A lone methionine sits among the many leucines of the binding site on FlgN, a bacterial flagellar protein. The site is almost entirely helical, with polar and charged side chains scattered along it.

Target sequence: MKSVRGEFVRKLGCLRLELQHLEESLRTNNLSGIEDQSRSIQDLLLDLVKQQRKLTRAEQLSLRPRFASLREDALHSLEVARRILDDSLEAMLVLVKSVQETSGYGRDAQGTSIMVDRKA

Starting binder, a 64-residue minibinder: DLAEALRMFRERDRRYRPGFRALRRIAERDPSPDVREAQRRFREGGRQARLVWLPYLLAIAFLA

Predicted structure:
């Protein structure tokens, strides 16, 4: 027999695994994997919101350590994702510069934009 | 935590938006194959970024 709390904990585990899969898909440039995990995570979150309403207050409090642990994992994974996406976009900005220099247009605007973006 | 994640997302958009605009201006004046390929790569990268950022933001918001 499956309890509401047990099923909720199982789905939290699924969320953690899908976040791990999303990070791995990003590291390996698996574009179809990224799309699949993005959709699956959103669907899981909808289910989790619905199931959370079926938990008692005491059950929700008992799950706080699991939430905190998974939140920290998600934040670490997001930082990894940020670096990968930033590196990719920096490469594309170099491409914009190259195209601009070949065409002879937009030198001042391109240089100004790159300097402004660096303050991040 | 959620505020930090939102800040990171907004900062990324601010960092690269001028590049998207510059490439669009070039493409309007010089629609060569090299320029069109650069546009395609930027569009694909933008779509990929949205597909990655959204599930993270939603997950962190749920777990807050």
């Amino acid at each position: 027999m499956k309890s509401v709390r047990g099923e909720f904990v199982r789905k939290l585990g699924c969320l953690r695994l899908e976040l791990q899969h999303l990070e791995e898909s990003l590291r390996t440039n698996n574009l179809s994997g990224i799309e699949d995990q993005s959709r699956s995570i959103q669907d899981l979150l909808l289910d989790l919101v619905k199931q959370q309403r079926k938990l008692t207050r005491a059950e929700q409090l008992s799950l706080r350590p699991r939430f905190a642990s998974l939140r920290e994992d998600a934040l670490h994974s997001l930082e990894v994702a940020r670096r990968i996406l930033d590196d990719s976009l920096e490469a594309m900005l170099v491409l914009v510069k190259s195209v601009q220099e070949t065409s002879g247009y937009g030198r001042d605007a391109q240089g100004t934009s790159i300097m402004v973006d660096r303050k991040a | 935590d959620l505020a930090e994640a939102l800040r990171m997302f907004r900062e990324r958009d601010r960092r690269y938006r001028p590049g998207f605009r510059a490439l669009r201006r070039i493409a309007e004046r010089d629609p060569s194959p090299d320029v069109r390929e650069a546009q395609r790569r930027f569009r694909e990268g933008g779509r990929q970024a949205r597909l990655v950022w959204l599930p993270y933001l939603l997950a962190i918001a749920f777990l807050a």

The binder's first helix lay along the target's stretch from R82 to Y105, while its second reached across a broad, mostly nonpolar surface. Every structure described here, and every gain, loss or lack of change, came from computation rather than measurement.

## Design 1: P55L

Changing P55L in the second helix had a strongly negative predicted effect against the starting binder. The proline had rested against target L22, S38 and I41, and the leucine version could not be placed with confidence. Proline is compact and often bends a helix, so either its size or its backbone shape may have mattered.

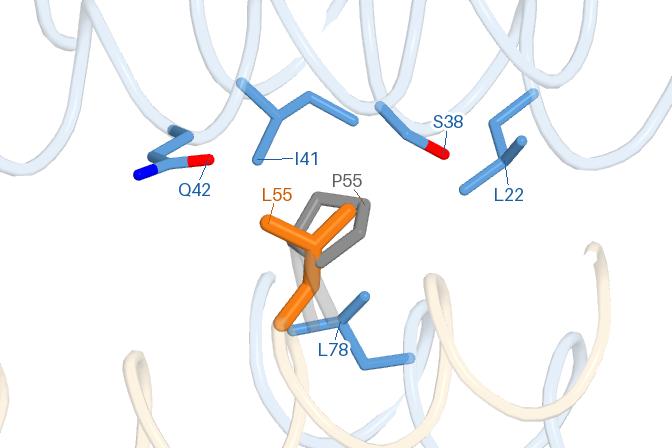
P55L near target L22, S38 and I41, with the old side chain in gray, the new one in orange and target residues in blue. Each close-up shows one of several predicted models, with close polar atoms joined by dashes; the text follows the consensus of the predictions, so the two can differ.

## Design 2: V35M

The predicted effect of V35M, also in the second helix, was sharply negative. The valine had only grazed target V99. The longer methionine packed against it, but binder R29 lost touch with target Y105. These contacts hardly explained so large a decline.

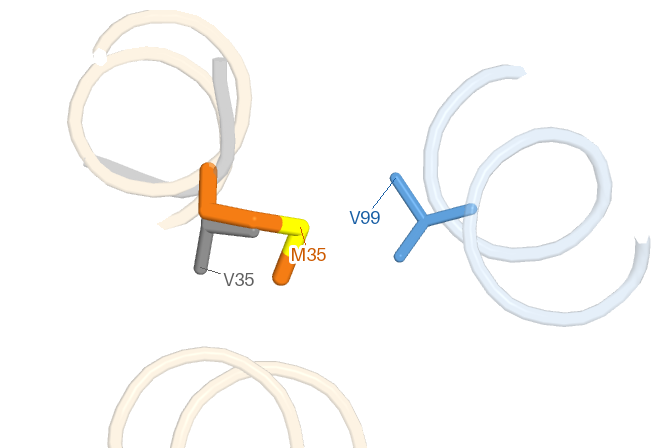
V35M beside target V99, with the old binder laid onto the new pose.

## Design 3: A38G, F42I, L63M, A64I

Together, A38G, F42I, L63M and A64I had a large negative predicted effect. No reliable pose emerged. Binder A38 had met target L95, and F42 had covered target L89, M92, L93 and V96. Binder L63 had lain against target F67, L70 and R71, with the terminal A64 brushing R71. Glycine's poor fit to helices and the loss of an aromatic ring were both plausible causes.

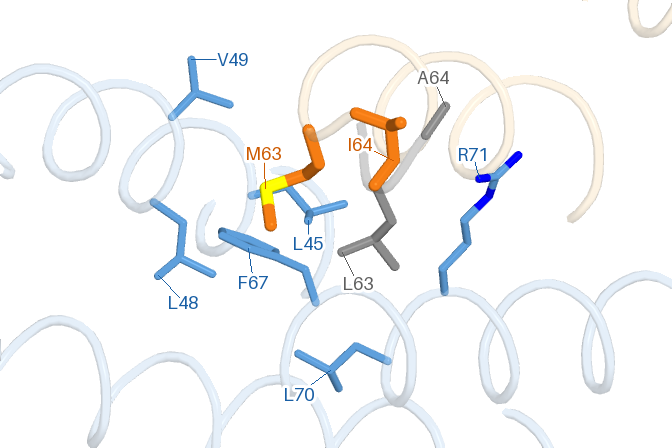
L63M and A64I near target F67, L70 and R71.

## Design 4: R15Q, Q48F, F62T, L63W

For R15Q, Q48F, F62T and L63W, the predicted effect was again very negative. The binding arrangement became uncertain. Glutamine could not reproduce binder R15's salt bridges to target D86 and E90, and threonine was a small, polar substitute for F62 among target F8, L45, L48, V49 and F67. The other changes added bulk, including at binder position 48 beside target L31 and I34. Their separate costs were unknown.

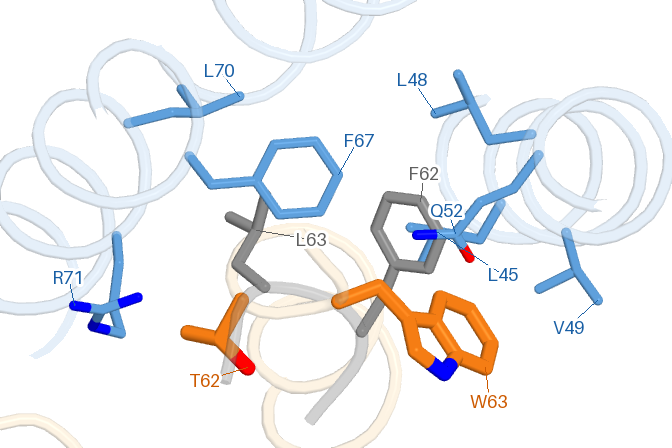
L63W and F62T near target L45, V49, F67 and R71, with the variant laid onto the earlier design's pose.

## Design 5: D1Y, Y56T

Pairing D1Y with Y56T gave a heavily negative predicted effect. Binder D1 had scarcely reached target L75, whereas Y56 had nestled among target L19, L22, S77, L78 and A81 and hydrogen-bonded to S77. The variant had no trustworthy pose. Threonine was probably too short for that hollow, though it was not tested alone.

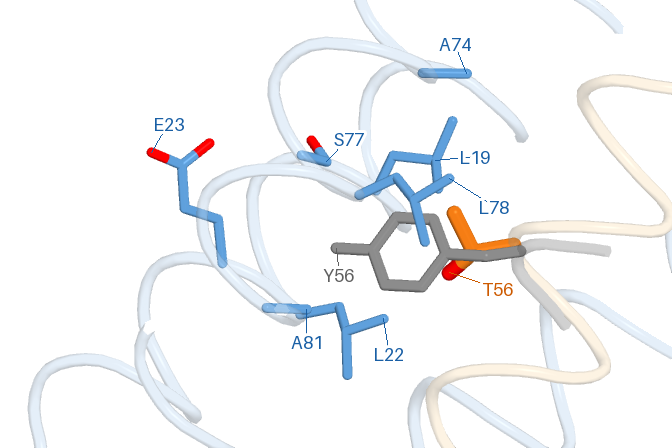
Y56T among target L19, L22, S77, L78 and A81.

## Design 6: E11T, R15E, L51F, F62V

The set E11T, R15E, L51F and F62V had a strongly negative predicted effect. Its position on the target was unresolved. Binder E11 had made no lasting contact, but R15E put a negative charge near acidic target D86 and E90. L51F enlarged a residue lying against target E35 and S38, and F62V shrank one in a nonpolar pocket. Any of those could have hurt.

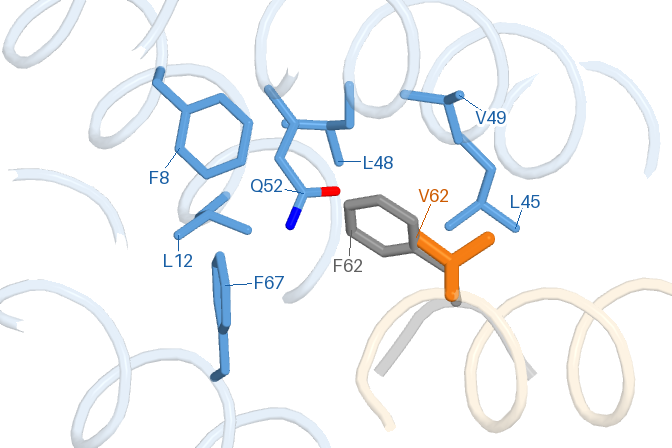
F62V near target F8, L45, L48, V49 and F67.

## Design 7: L58I, I60T

With L58I and I60T, the predicted effect was negative by a wide margin. Binder L58 had leaned on target Q42 and I60 on target L75, and no dependable pose remained. Isoleucine branches close to the backbone, which may have strained the helix, while threonine brought a hydroxyl to a greasy contact.

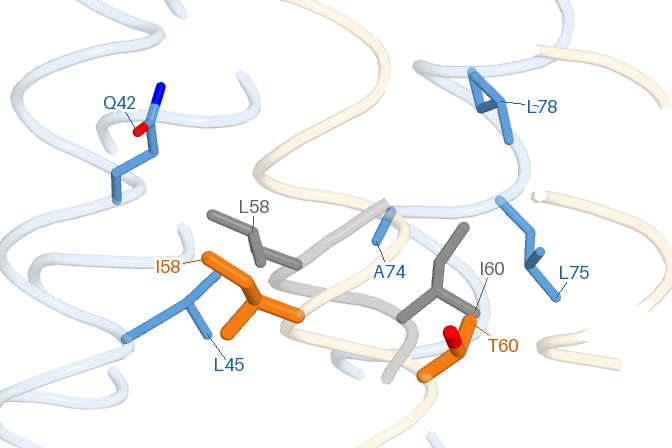
I60T and L58I near target Q42, L45, L75 and L78.

## Design 8: M8W

M8W, in the first helix, had a positive predicted effect and replaced the starting binder as the best design so far. Methionine had touched target R82. Tryptophan kept that contact, extended to target L85 and D86, and hydrogen-bonded to D86. Its broad ring, which carries a hydrogen-bond donor, seemed suited to this partly charged surface. Elsewhere, binder Q48 traded packing on target L31 for a hydrogen bond to target N29.

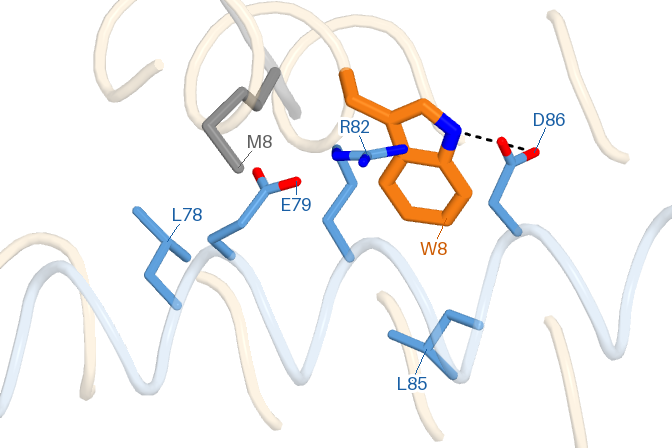
M8W beside target R82, L85 and D86.

## Design 9: E28K, W53Y, L54I, Y56L

Adding E28K, W53Y, L54I and Y56L to design 8 had a positive predicted effect, and all were carried forward. Binder W53 had no longer held a steady contact in design 8, but tyrosine there packed against target L78 and L85. Binder L56 retained target L22, S77 and L78 without the old hydrogen bond to S77, suggesting that bond was dispensable.

Binder I54 loosened from target Q42, and position 28 stayed clear of the target. The hydrogen bonds gained in design 8 disappeared, as did binder W8's contact with target L85, while binder L23 reached target V99. No single change could be credited.

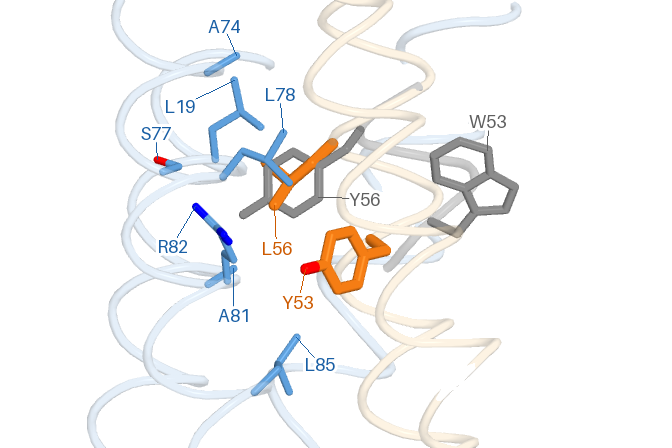
Y56L and W53Y near target S77, L78 and L85.

## Design 10: R15E, A64V

Against design 9, the predicted effect of R15E with A64V was negative. Binder position 15 still touched target L89 but lost its salt bridge to target D86, which binder R12 took up. Binder V64, like the alanine, only skimmed target R71. Reversing the charge beside an acidic patch was the likelier cause.

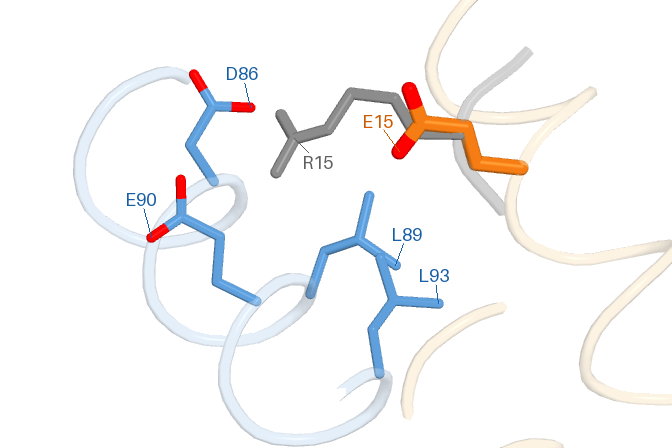
R15E near target D86, L89 and E90.

## Design 11: F42L

On its own, F42L had a negative predicted effect. The binder's phenylalanine had spanned target M92, L93 and V96, whereas leucine reached only M92. Being hydrophobic was evidently not enough, and the patch seemed to need the ring's breadth.

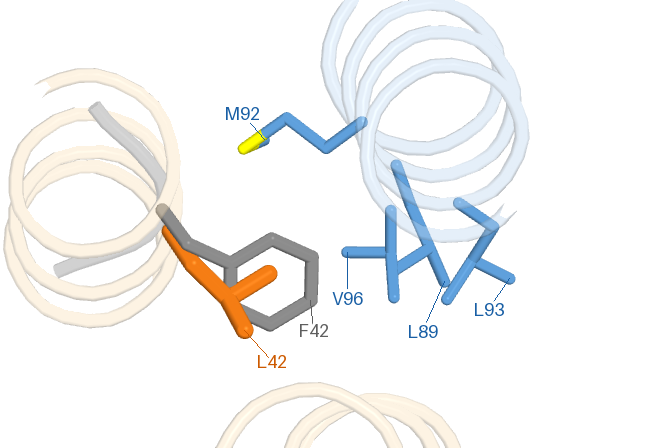
F42L facing target M92, L93 and V96.

## Design 12: L2Y, D30W, F42W, F62L

A large negative predicted effect followed L2Y, D30W, F42W and F62L. The complex could not be modelled convincingly. Binder L2 had lacked a steady partner, and D30, in a loop, had just brushed target S103. More plausibly, tryptophan crowded the target's M92 patch, or leucine underfilled the pocket formed by target L45, L48, V49, Q52 and F67.

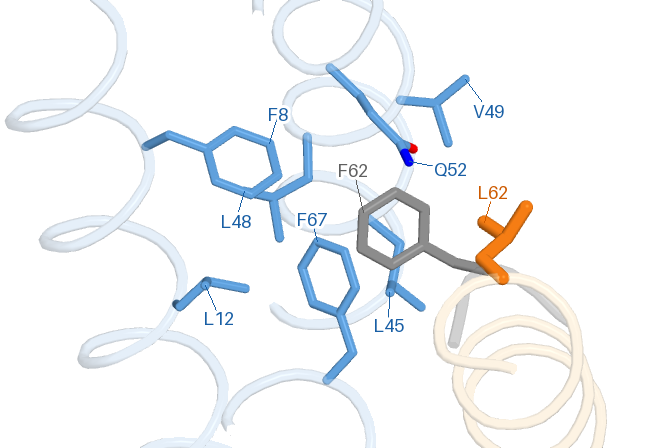
F62L among target L45, L48, V49, Q52 and F67.

## Design 13: R29M

R29M, in the first helix, was essentially neutral in its predicted effect, so design 9 remained the best design so far. Arginine and methionine both lay against target Y105. That contact probably relied on a long side chain more than on charge.

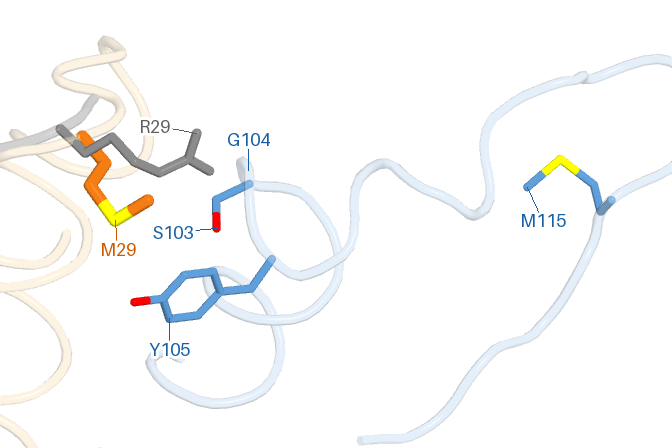
R29M beside target Y105.

## Design 14: R12I, F42N

Combining R12I and F42N made the predicted effect strongly negative. Binder R12 had packed against target L85 and L89 and hydrogen-bonded to the L85 backbone, while isoleucine barely reached either. Binder N42 kept target M92 but gave up L93 and V96. A small polar side chain seemed a poor cover for that nonpolar patch, although the lost arginine may have shared the blame.

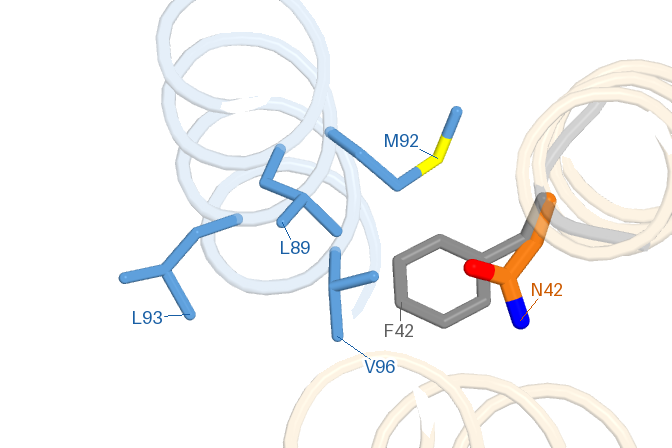
F42N facing target M92, L93 and V96.

## Design 15: L56F, L58R

The predicted effect of L56F with L58R was positive, making this the best design so far. Binder F56 kept target L22, S77 and L78 and added L19 and A74, apparently filling the hollow more fully. Binder R58 replaced leucine's packing on target Q42 with a hydrogen bond, a natural match for an amide. Nearby, binder P55 gained target L22 and Q42, and A59 gained target L19, though I60 left target L78. Either change could have driven the gain, and both were kept.

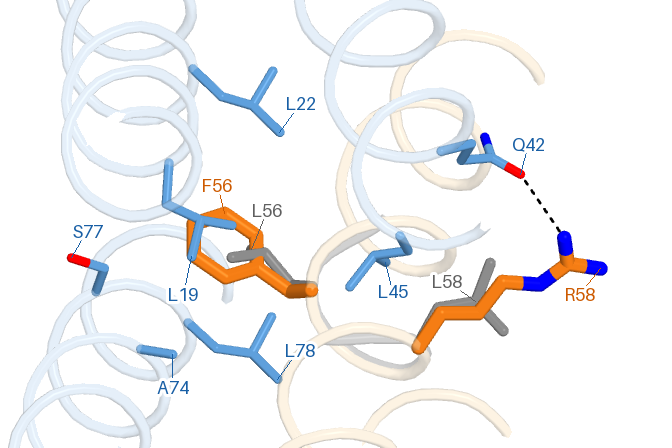
L56F and L58R near target L19, L22, Q42, A74 and L78.

## Design 16: Q48R, A49N

Relative to design 15, Q48R with A49N had a sharply negative predicted effect. Binder position 48 left target L31, packed against target L26 and I34, and hydrogen-bonded to target N29 and S88. However, binder N49 lost most of alanine's contact with target L85, and in the first helix W8 lost target L78 and E79 while R12 lost target L89. The new bonds may have come at the price of a poorer overall fit.

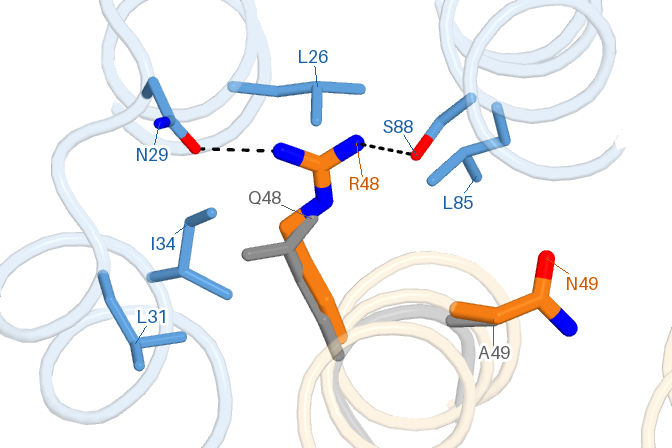
Q48R and A49N near target L26, N29, I34, L85 and S88.

## Design 17: F42L, R47Y

When F42L was joined by R47Y, the predicted effect was very negative. Binder L42 again lost target L93 and V96. Binder Y47 still packed against target E35, but with a hydrogen bond in place of the salt bridge. Binder W8 also slipped off target L78 and E79. The decline exceeded that in design 11, hinting that the charge mattered, although the parent designs differed.

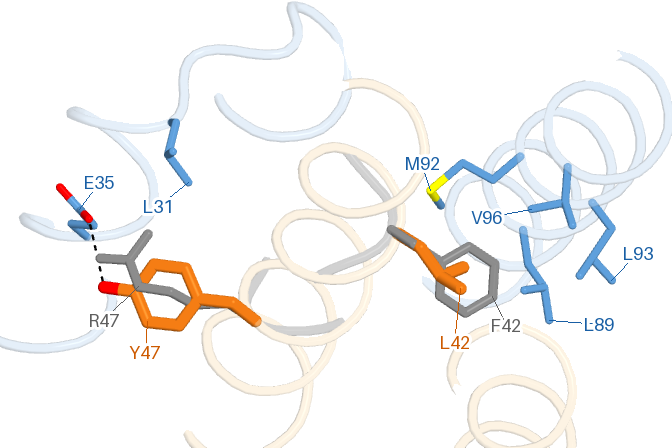
F42L and R47Y near target E35, M92, L93 and V96.

## Design 18: A22V, A38L

Enlarging two alanines through A22V and A38L had a large negative predicted effect. Binder V22 pressed on target V96 and Q100, which alanine had only grazed, and L38 added target V96 to the existing L95 contact. Meanwhile, binder W8 lost target L78 and E79, and R12 lost target L89. The extra bulk may have wedged the first helix out of place.

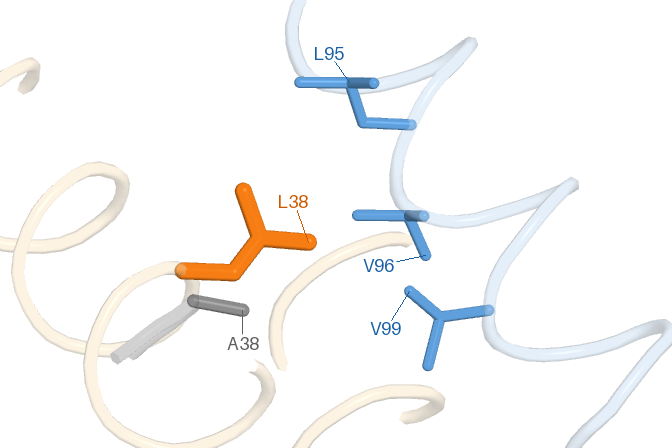
A38L near target L95, V96 and V99.

## The resulting binder

Design 15 was the best overall, with a confidently modelled interface and a large positive predicted effect relative to the start. It carried M8W, E28K, W53Y, L54I, Y56F and L58R.

Final sequence: DLAEALRWFRERDRRYRPGFRALRRIAKRDPSPDVREAQRRFREGGRQARLVYIPFLRAIAFLA

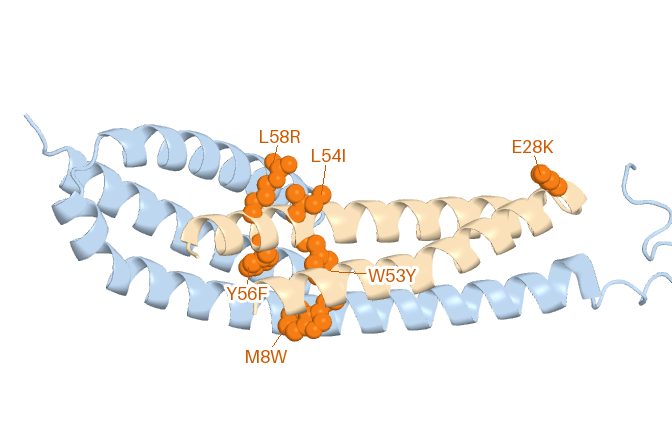
The final complex, with the target in pale blue, the binder in pale orange and side chains that differ from the start as orange spheres.

## What the target wanted

The predictions favored aromatic binder side chains spread along the target's helices: W8 on L78, E79 and R82, F42 on M92, L93 and V96, F56 in the hollow by L19, L22 and L78, and F62 in the pocket by L45, V49 and F67. Single changes supported W8 and F42, while the evidence for F56, F62 and the neighboring Y53 came only from combinations. Leucine also served at binder position 56, and L63 covered target F67, L70 and R71.

At polar parts of the target, the favored designs had binder arginines: R15 near D86 and E90, R47 at E35, and R58 at Q42. Binder position 29 tolerated methionine.

The predictions argued against replacing binder P55 with leucine, V35 with methionine or F42 with leucine. Less directly, they discouraged shrinking F62, placing an acid at position 15, and enlarging the alanines at 22, 38 and 49. Added local contacts often accompanied a worse prediction when packing was lost elsewhere along the binder.